User: This antibody Fv is designed against a bacterial nucleotidyltransferase. How does it sit on its target?

Target: MERLKQRIALAKKALITLQELENEPESKVRRDASIQRFEYSFEAMWKLAKQYLNEIEGLDIGSPKGVIRACFQVNILTHAQAQQALTMADDRNLISHTYNEFLAEEIYGRIKDYQILMWDWLNQLAKSLDRTQLPPK

Starting design: VH: QITLKESGPTLVKPTQTLTLTCTFSGFSLSDEDVGVSWIRQPPGKALEWLASIYSENLKFNNPSLKSRLTVTKDTSKNQVVLTMTNMDPVDTATYYCARSNDGKNEIYTFDVWGQGTLVTVSS VL: DIQMTQSPSSLSTSVGDRVTITCRASQGISNSLAWYQQKPGKAPKLLIYAASTLESGVASRFSGSGSGTDFTFTISSLQPEDVATYFCQQNDRSPVTFGQGTKLEIK

Here is the predicted structure of the unmutated complex.
Amino acid sequence: MERLKQRIALAKKALITLQELENEPESKVRRDASIQRFEYSFEAMWKLAKQYLNEIEGLDIGSPKGVIRACFQVNILTHAQAQQALTMADDRNLISHTYNEFLAEEIYGRIKDYQILMWDWLNQLAKSLDRTQLPPK
Amino acid sequence: QITLKESGPTLVKPTQTLTLTCTFSGFSLSDEDVGVSWIRQPPGKALEWLASIYSENLKFNNPSLKSRLTVTKDTSKNQVVLTMTNMDPVDTATYYCARSNDGKNEIYTFDVWGQGTLVTVSS
Amino acid sequence: DIQMTQSPSSLSTSVGDRVTITCRASQGISNSLAWYQQKPGKAPKLLIYAASTLESGVASRFSGSGSGTDFTFTISSLQPEDVATYFCQQNDRSPVTFGQGTKLEIK
């Protein structure tokens, strides 16, 4: 429980740093910073979801795509969110293995939508956690 | 070129355990975008999703049947096995295995199905 | 669980006619709906996913539309080989659920 709340705080901090770049003028520096902040925001987000699945659902899952599918199965993510999150995981992998200027521009064009998705995902996990901690009426 | 085929007993007595094998070709469960699902159709009724399995033993069961279902795989044989305990006449159905590919279609959209096997549960 | 209700339960019509089948979800499912064709004694065949996207190799006379709770499947001009049961499936939430089907026959 306390570990989950710590991971929620870490994921929130990461997402805030990504969101703050909206206050900067468009530039290649902003683009590259957004991609870097997307990378560590995604890591914080899926690790949070992994911890939630382990502690609350009893699932031990070792991959980002596995975590995303499990979040659909336990109704943390809707279909549209899960489908988008799988695409997000693919983009994260592309950054690690085949990064170039053209790919950077394409991924940058999707980062705003990924930021919104990750906030929704985090909020749904936090909301579900609160329900599991409330005593029955 | 993608095929799936269900095999196992066609007649089971009440309380017995059903074991069905799905043997497939043209794809592998080592692909993390691909899942194999078990789906059944009782005579004259709607299809019902039972269980799914993905790479690395990632698996999910329908909550309504969760304690009765076990799904496992043998990746080297391209096989998925469904085990269903405490069979009852209401479990009489055609049992299908089906593939989904999240990289091609959407999640839990089943693009290739086996022909199905009728399992009758009676005394 | 999301219940899927199809209408009509059966339909008999003539070759060349336009066929319309509806599917209603008990809750909003956005566009997360698939349509399958199942001929007697055969496995289901995926025709449409994401409410309106035609699966590769499926004839263009088949189409789908709708979002939210109300969805429509259409055959623009019925062919003899289209005799089958058609059913919808939501994949918005787990467990994924299916309609009971619409049996289509030729007069």
């Amino acid at each position: 429980m306390e570990r989950l709340k710590q991971r929620i705080a870490l994921a929130k901090k990461a997402l805030i740093t990504l969101q703050e770049l909206e206050n900067e003028p468009e530039s290649k520096v902003r683009r590259d910073a957004s991609i870097q902040r997307f990378e560590y925001s995604f890591e914080a987000m899926w690790k949070l979801a992994k911890q939630y699945l382990n502690e609350i659902e009893g699932l031990d899952i070792g991959s980002p795509k596995g975590v995303i599918r499990a979040c659909f199965q336990v109704n943390i993510l809707t279909h549209a969110q899960a489908q988008q999150a799988l695409t997000m995981a693919d983009d994260r992998n592309l950054i690690s293995h085949t990064y170039n200027e053209f790919l950077a521009e394409e991924i940058y064009g999707r980062i705003k939508d990924y930021q919104i998705l990750m906030w929704d995902w985090l909020n749904q996990l936090a909301k579900s956690l609160d329900r599991t901690q409330l005593p029955p009426k | 070129q993608i095929t799936l085929k269900e095999s196992g007993p066609t007649l089971v007595k009440p309380t017995q355990t059903l074991t069905l094998t799905c043997t497939f070709s043209g794809f592998s469960l080592s692909d993390e975008d691909v899942g194999v699902s078990w789906i059944r159709q009782p005579p004259g009724k709607a299809l019902e999703w039972l269980a799914s399995i993905y790479s690395e033993n990632l698996k999910f069961n329908n909550p309504s049947l969760k304690s009765r279902l076990t799904v496992t795989k043998d990746t080297s044989k391209n096989q998925v096995v469904l085990t269903m305990t405490n069979m009852d006449p209401v479990d009489t159905a055609t049992y299908y295995c089906a593939r989904s590919n999240d990289g091609k279609n959407e999640i839990y959209t089943f693009d290739v199905w086996g022909q199905g096997t009728l399992v009758t549960v009676s005394s | 669980d999301i219940q899927m209700t199809q209408s009509p339960s059966s339909l008999s019509t003539s070759v060349g006619d336009r066929v319309t089948i509806t599917c209603r979800a008990s809750q909003g499912i956005s566009n997360s709906l698939a349509w399958y064709q199942q001929k007697p004694g055969k496995a289901p065949k995926l025709l449409i996913y994401a409410a309106s996207t035609l699966e590769s190799g499926v004839a263009s006379r088949f189409s789908g539309s709708g979002s939210g709770t109300d969805f429509t499947f259409t055959i623009s001009s019925l062919q003899p080989e289209d005799v089958a049961t058609y059913f919808c499936q939501q994949n918005d939430r787990s467990p994924v659920t299916f309609g009971q089907g619409t049996k289509l026959e030729i007069k």

Advisor: It covers two helical stretches and the loop between them. With each chain numbered sequentially, heavy D33 forms salt bridges with target K65 and R69, and heavy D102 also pairs with R69. Heavy Y54, L58 and F60 surround that arginine, while heavy I107 and Y108 lie against target F72. Light S32, N91 and D92 hydrogen-bond to target H79, and light S94 to target Q73.

All structures and binding effects discussed here are computed predictions rather than measurements. Each mutant is compared with the reference, the best design so far.

User: What does light S94N do?

Advisor: Predicted affinity decreases. The asparagine retains the serine's contacts with target Q73 and N75 and adds a hydrogen bond to the Q73 backbone, so the contacts do not explain the loss.

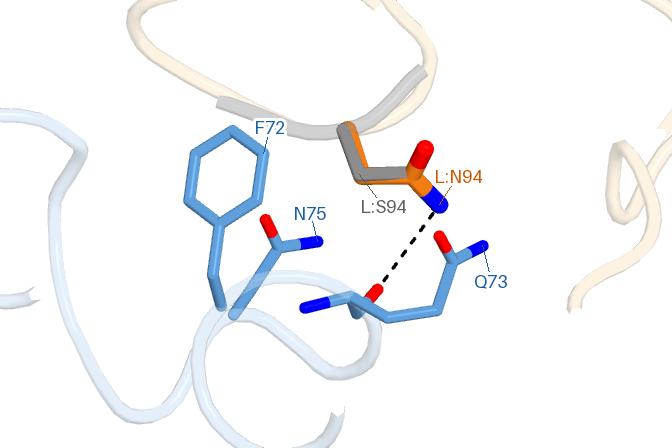
Light S94N, with the old side chain in gray, the new one in orange, and target F72, Q73 and N75 in blue. In every panel, a dashed line is a polar contact in that particular model; the description keeps to bonds found in a majority of the models.

User: And light R93N, next door in CDR-L3?

Advisor: This mutant underperforms in silico. The arginine only grazes target F72 and N75, and the asparagine cannot be placed reliably, which leaves the cause open. The starting design remains the reference.

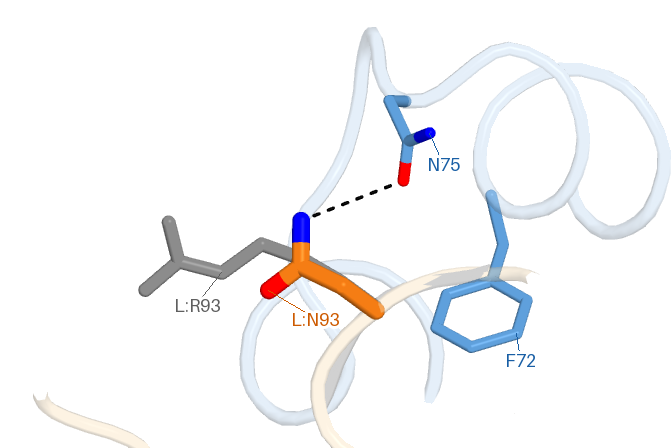
Light R93N beside target F72 and N75.

User: What about heavy G103K?

Advisor: It is predicted to strengthen binding and is carried forward. The CDR-H3 glycine has no lasting contact with the target, whereas the lysine just reaches target K65 and D90. Attraction to the acidic D90 may help, though such a faint contact is thin evidence.

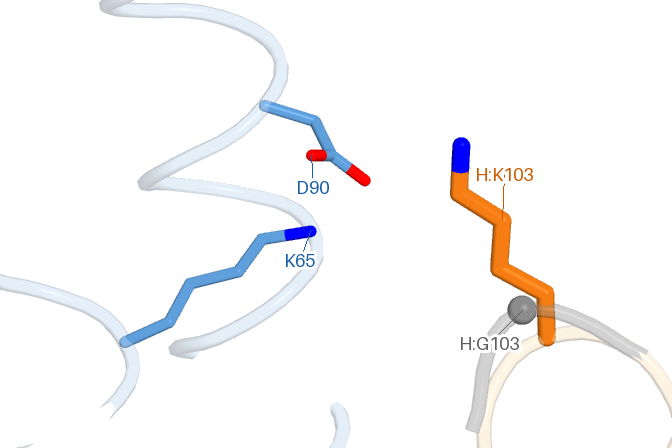
Heavy G103K with target K65 and D90.

User: How does heavy F60N fare?

Advisor: Predicted affinity is about the same, so the reference keeps F60. Its ring, in CDR-H2, rests against target R69, A70 and Q73, while the asparagine meets only Q73. Heavy Y108 also lets go of Q73. New contacts may compensate: the heavy N61 backbone bonds to Q73, heavy K103 pairs with target D90, and light S94 touches target F72.

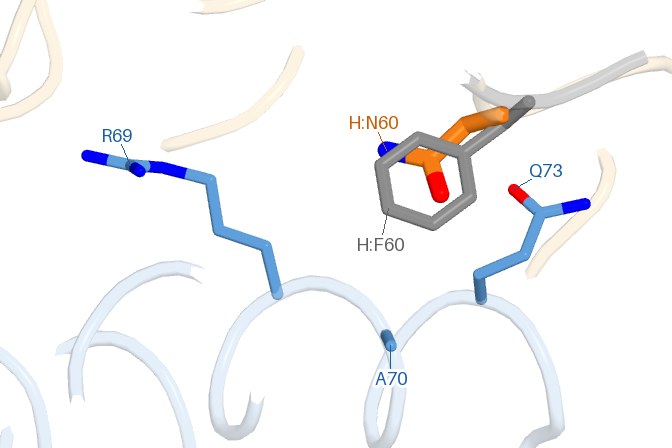
Heavy F60N with target R69, A70 and Q73.

User: What happens with heavy D102N and E106M together?

Advisor: Predicted affinity is far lower. In the reference, heavy D102 forms a salt bridge with target R69, touches L86 and bonds to Q83 through its backbone, while heavy E106 lies against target H79. Neither new residue has a dependable modelled position. Losing the charge opposite R69 is a plausible cause, but the effects of the two replacements cannot be separated.

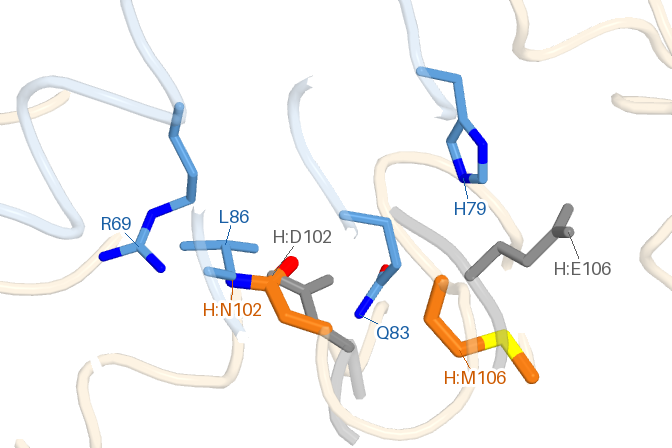
Heavy D102N and E106M with target R69, H79, Q83 and L86.

User: And heavy I107L?

Advisor: The mutant outperforms the reference in silico and takes its place. Isoleucine at this CDR-H3 position contacts target F72 and H79. Leucine lies along H79, A82 and L86, keeps the backbone hydrogen bond to Q83 and adds one to H79. The two are the same size, so branching farther from the backbone probably suits this helical surface better.

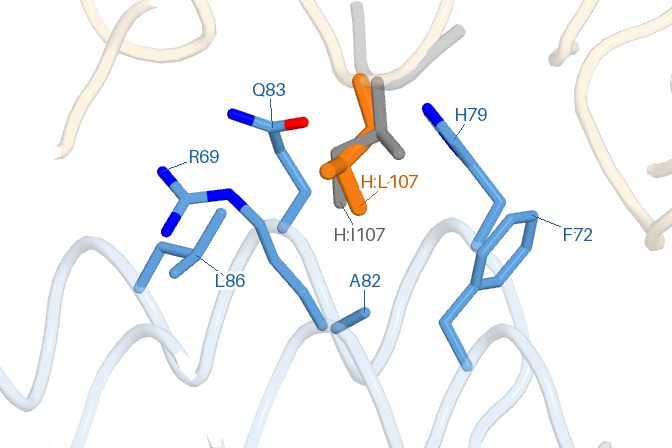
Heavy I107L among target F72, H79, A82, Q83 and L86.

User: What does heavy K103R change?

Advisor: Predicted affinity is essentially unchanged, and the lysine stays. Where it only brushes target D90, arginine forms a salt bridge and also touches and hydrogen-bonds to target T87. Meanwhile light N91 loses its packing against target H79. Richer local contacts need not bring a net gain.

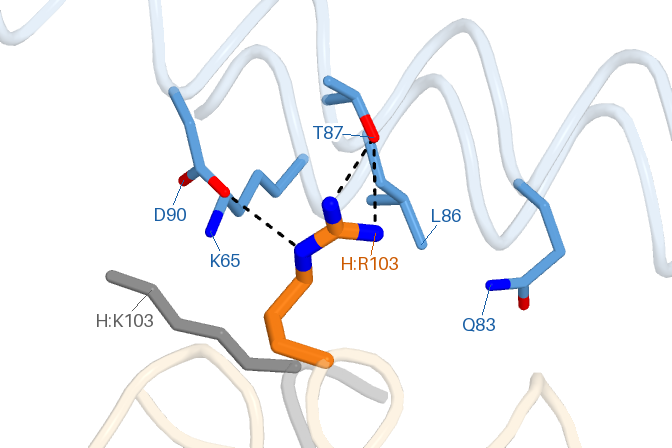
Heavy K103R near target T87 and D90.

User: How about light S94Y?

Advisor: It is predicted to weaken binding greatly. Tyrosine still lies against target Q73 but lacks the serine's hydrogen bond to it. CDR-H3 contacts shift too: heavy D102 leaves target L86 and heavy E106 leaves target H79 and Q83, although heavy N105 and L107 gain contacts. Together with the asparagine result, this suggests the site prefers a small side chain.

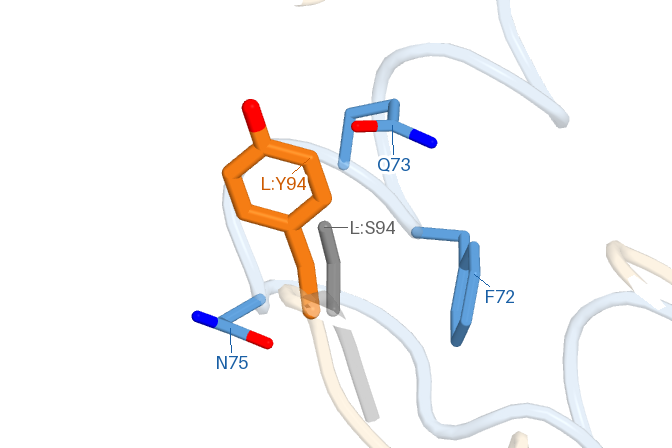
Light S94Y with target F72, Q73 and N75.

User: What comes of heavy L107P?

Advisor: Predicted affinity decreases sharply. Proline still touches target H79 but gives up A82 and L86, along with the backbone hydrogen bonds to H79 and Q83. Its ring has little reach, restricts the backbone and removes the amide hydrogen, any of which could contribute.

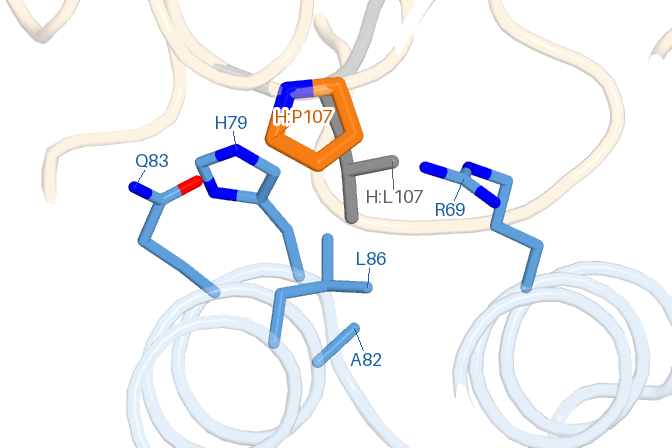
Heavy L107P with target H79, A82, Q83 and L86.

User: And heavy D33N combined with light S94T?

Advisor: The pair underperforms in silico. In CDR-H1, the salt bridges to target K65 and R69 give way to a hydrogen bond with K65. The light-chain threonine keeps the contacts with target Q73 and adds F72 and a bond to the Q73 backbone. Elsewhere, heavy L107 loses its bond to target Q83, and light N91 its packing against target H79. The missing charge is a reasonable suspect, but neither replacement is tested alone.

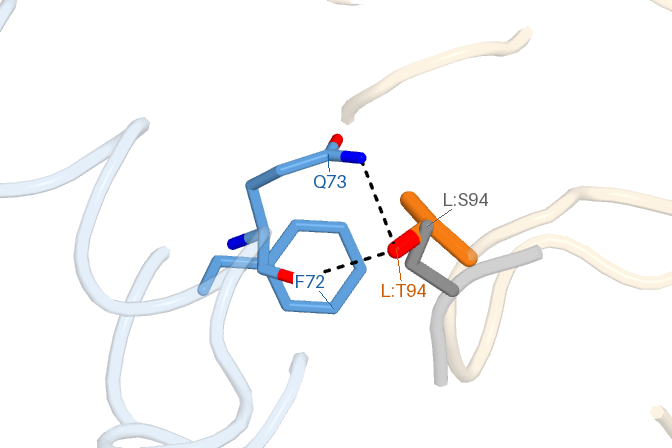
Light S94T beside target F72 and Q73.

User: What about heavy D33E?

Advisor: Predicted affinity is much lower, even though the charge is preserved. Glutamate still pairs with target K65, but it loses R69 and comes close to the negatively charged target D90. Heavy D102 and E106 also lose packing as heavy N105 and L107 gain some. The extra methylene seems to carry the carboxylate past the spot where it can serve both basic residues.

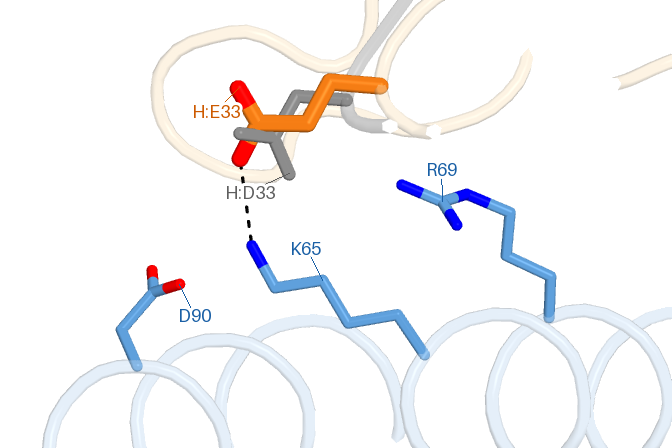
Heavy D33E with target K65, R69 and D90.

User: How does light N91Q do?

Advisor: It underperforms by a wide margin in silico. The CDR-L3 asparagine sits against target H79 and hydrogen-bonds to it, while glutamine merely skims H79 and F72. Heavy D102 loses target L86 and heavy L107 its bond to target Q83, though heavy N105 picks up contacts. The longer polar side chain may fit poorly and disturb CDR-H3.

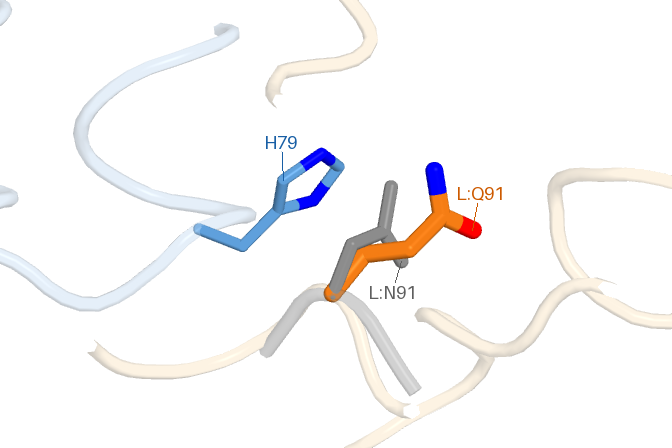
Light N91Q beside target H79.

User: And heavy E56S?

Advisor: This replacement is predicted to weaken binding. The CDR-H2 glutamate makes only glancing contact with target G62 and S63, and serine makes none that persists. Packing is also lost between heavy L58 and target R69, heavy E106 and target Q83, and light N91 and target H79, so the effect may be indirect.

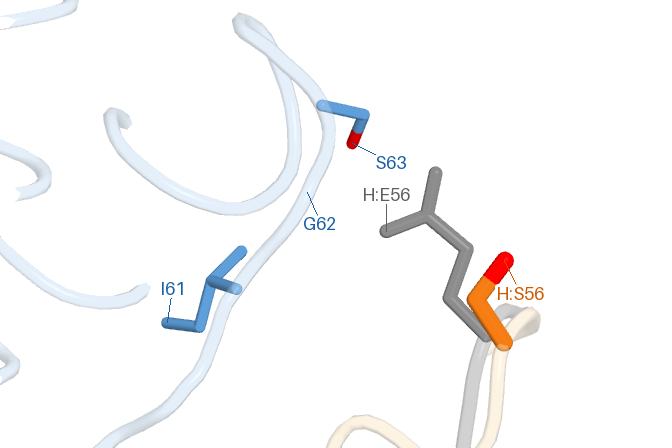
Heavy E56S near target I61, G62 and S63.

User: What does heavy L107V give?

Advisor: Predicted affinity is lower, so leucine stays. Valine behaves like the original isoleucine, touching target F72 and H79 and keeping the backbone bond to Q83. It misses A82, L86 and the backbone bond to H79, which supports the idea that leucine's shape matters here.

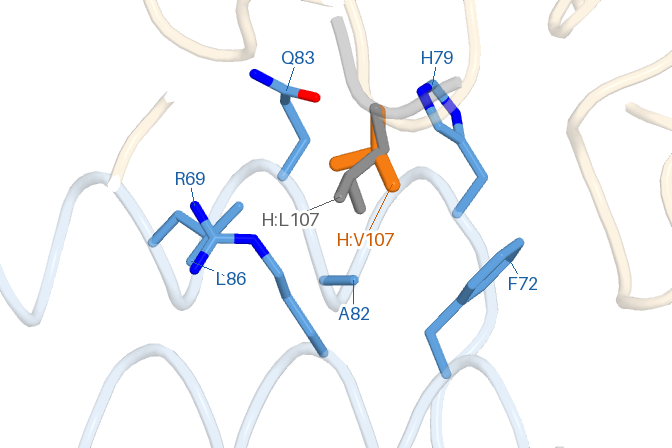
Heavy L107V among target F72, H79, A82, Q83 and L86.

User: What about light N91I?

Advisor: Predicted affinity increases, and this mutant becomes the reference. Isoleucine gives up the hydrogen bond to target H79 but stays against it, and light S94 gains contact with target F72. The bond is apparently dispensable. Close packing, which asparagine and isoleucine provide and glutamine does not, may count for more, and a nonpolar side chain costs less to remove from water.

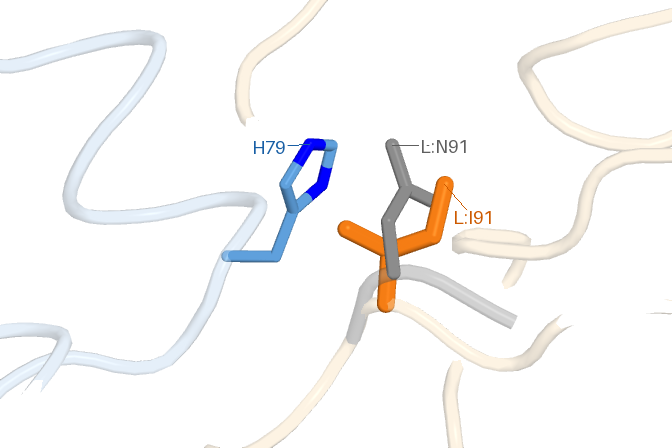
Light N91I beside target H79.

User: And heavy G35A with heavy D102E?

Advisor: Together they are predicted to strengthen binding, and both are kept. Heavy position 35, in CDR-H1, makes no persistent target contact as either glycine or alanine. Heavy E102 retains the salt bridge to target R69 and the contact with L86, and now also lies along R69, but loses the backbone bond to Q83. Heavy L107 gains packing against target Q83, while heavy Y108 loses it against target Q73. A closer fit to R69 could explain the gain, as could alanine steadying the antibody, so neither replacement can take the credit alone.

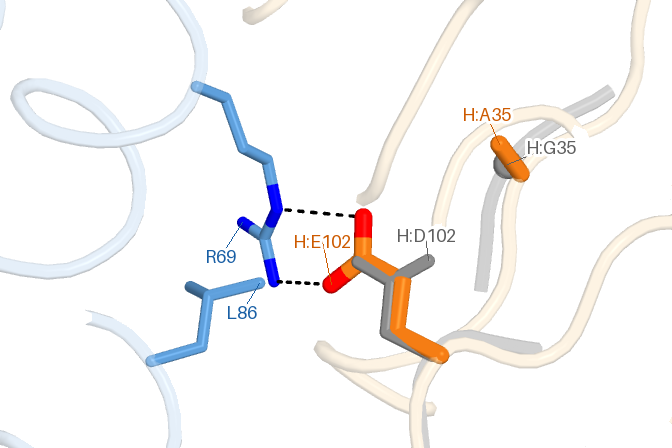
Heavy D102E and G35A with target R69 and L86.

User: Which design comes out best overall?

Advisor: The one carrying heavy G35A, D102E, G103K and I107L with light N91I. Its predicted affinity is far higher than the starting design's, and its interface is modelled with confidence.

Final design: VH: QITLKESGPTLVKPTQTLTLTCTFSGFSLSDEDVAVSWIRQPPGKALEWLASIYSENLKFNNPSLKSRLTVTKDTSKNQVVLTMTNMDPVDTATYYCARSNEKKNELYTFDVWGQGTLVTVSS VL: DIQMTQSPSSLSTSVGDRVTITCRASQGISNSLAWYQQKPGKAPKLLIYAASTLESGVASRFSGSGSGTDFTFTISSLQPEDVATYFCQQIDRSPVTFGQGTKLEIK

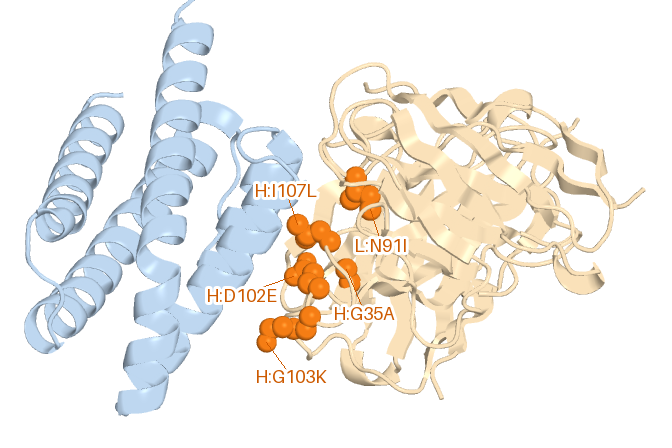
The whole final complex, with the target in pale blue, the binder in pale orange and the side chains that differ from the start as orange spheres.

User: What does this target want from a binder?

Advisor: The predictions favor well-placed acids facing target K65 and R69: aspartate at heavy 33, and an acid at heavy 102, where glutamate does well alongside heavy A35. Lysine or arginine at heavy 103 suits the nearby target D90. Heavy Y54, L58, F60 and Y108 cover the surface around target R69, F72 and Q73, although heavy 60 also tolerates asparagine.

Around target H79, A82 and L86, they favor nonpolar side chains of a particular shape, with leucine at heavy 107 and isoleucine at light 91, supported by hydrogen bonds from light S32 and the backbones of light D92 and heavy L107. Opposite target Q73, they favor a small serine at light 94.

The predictions argue against lengthening heavy D33, proline or valine at heavy 107, glutamine at light 91, and asparagine or tyrosine at light 94. Neutralizing the acids that face target R69 looks risky, though that evidence comes only from paired replacements. Even at the rim, heavy E56 and light R93 are worth keeping, since the replacement tried at each lowers predicted affinity.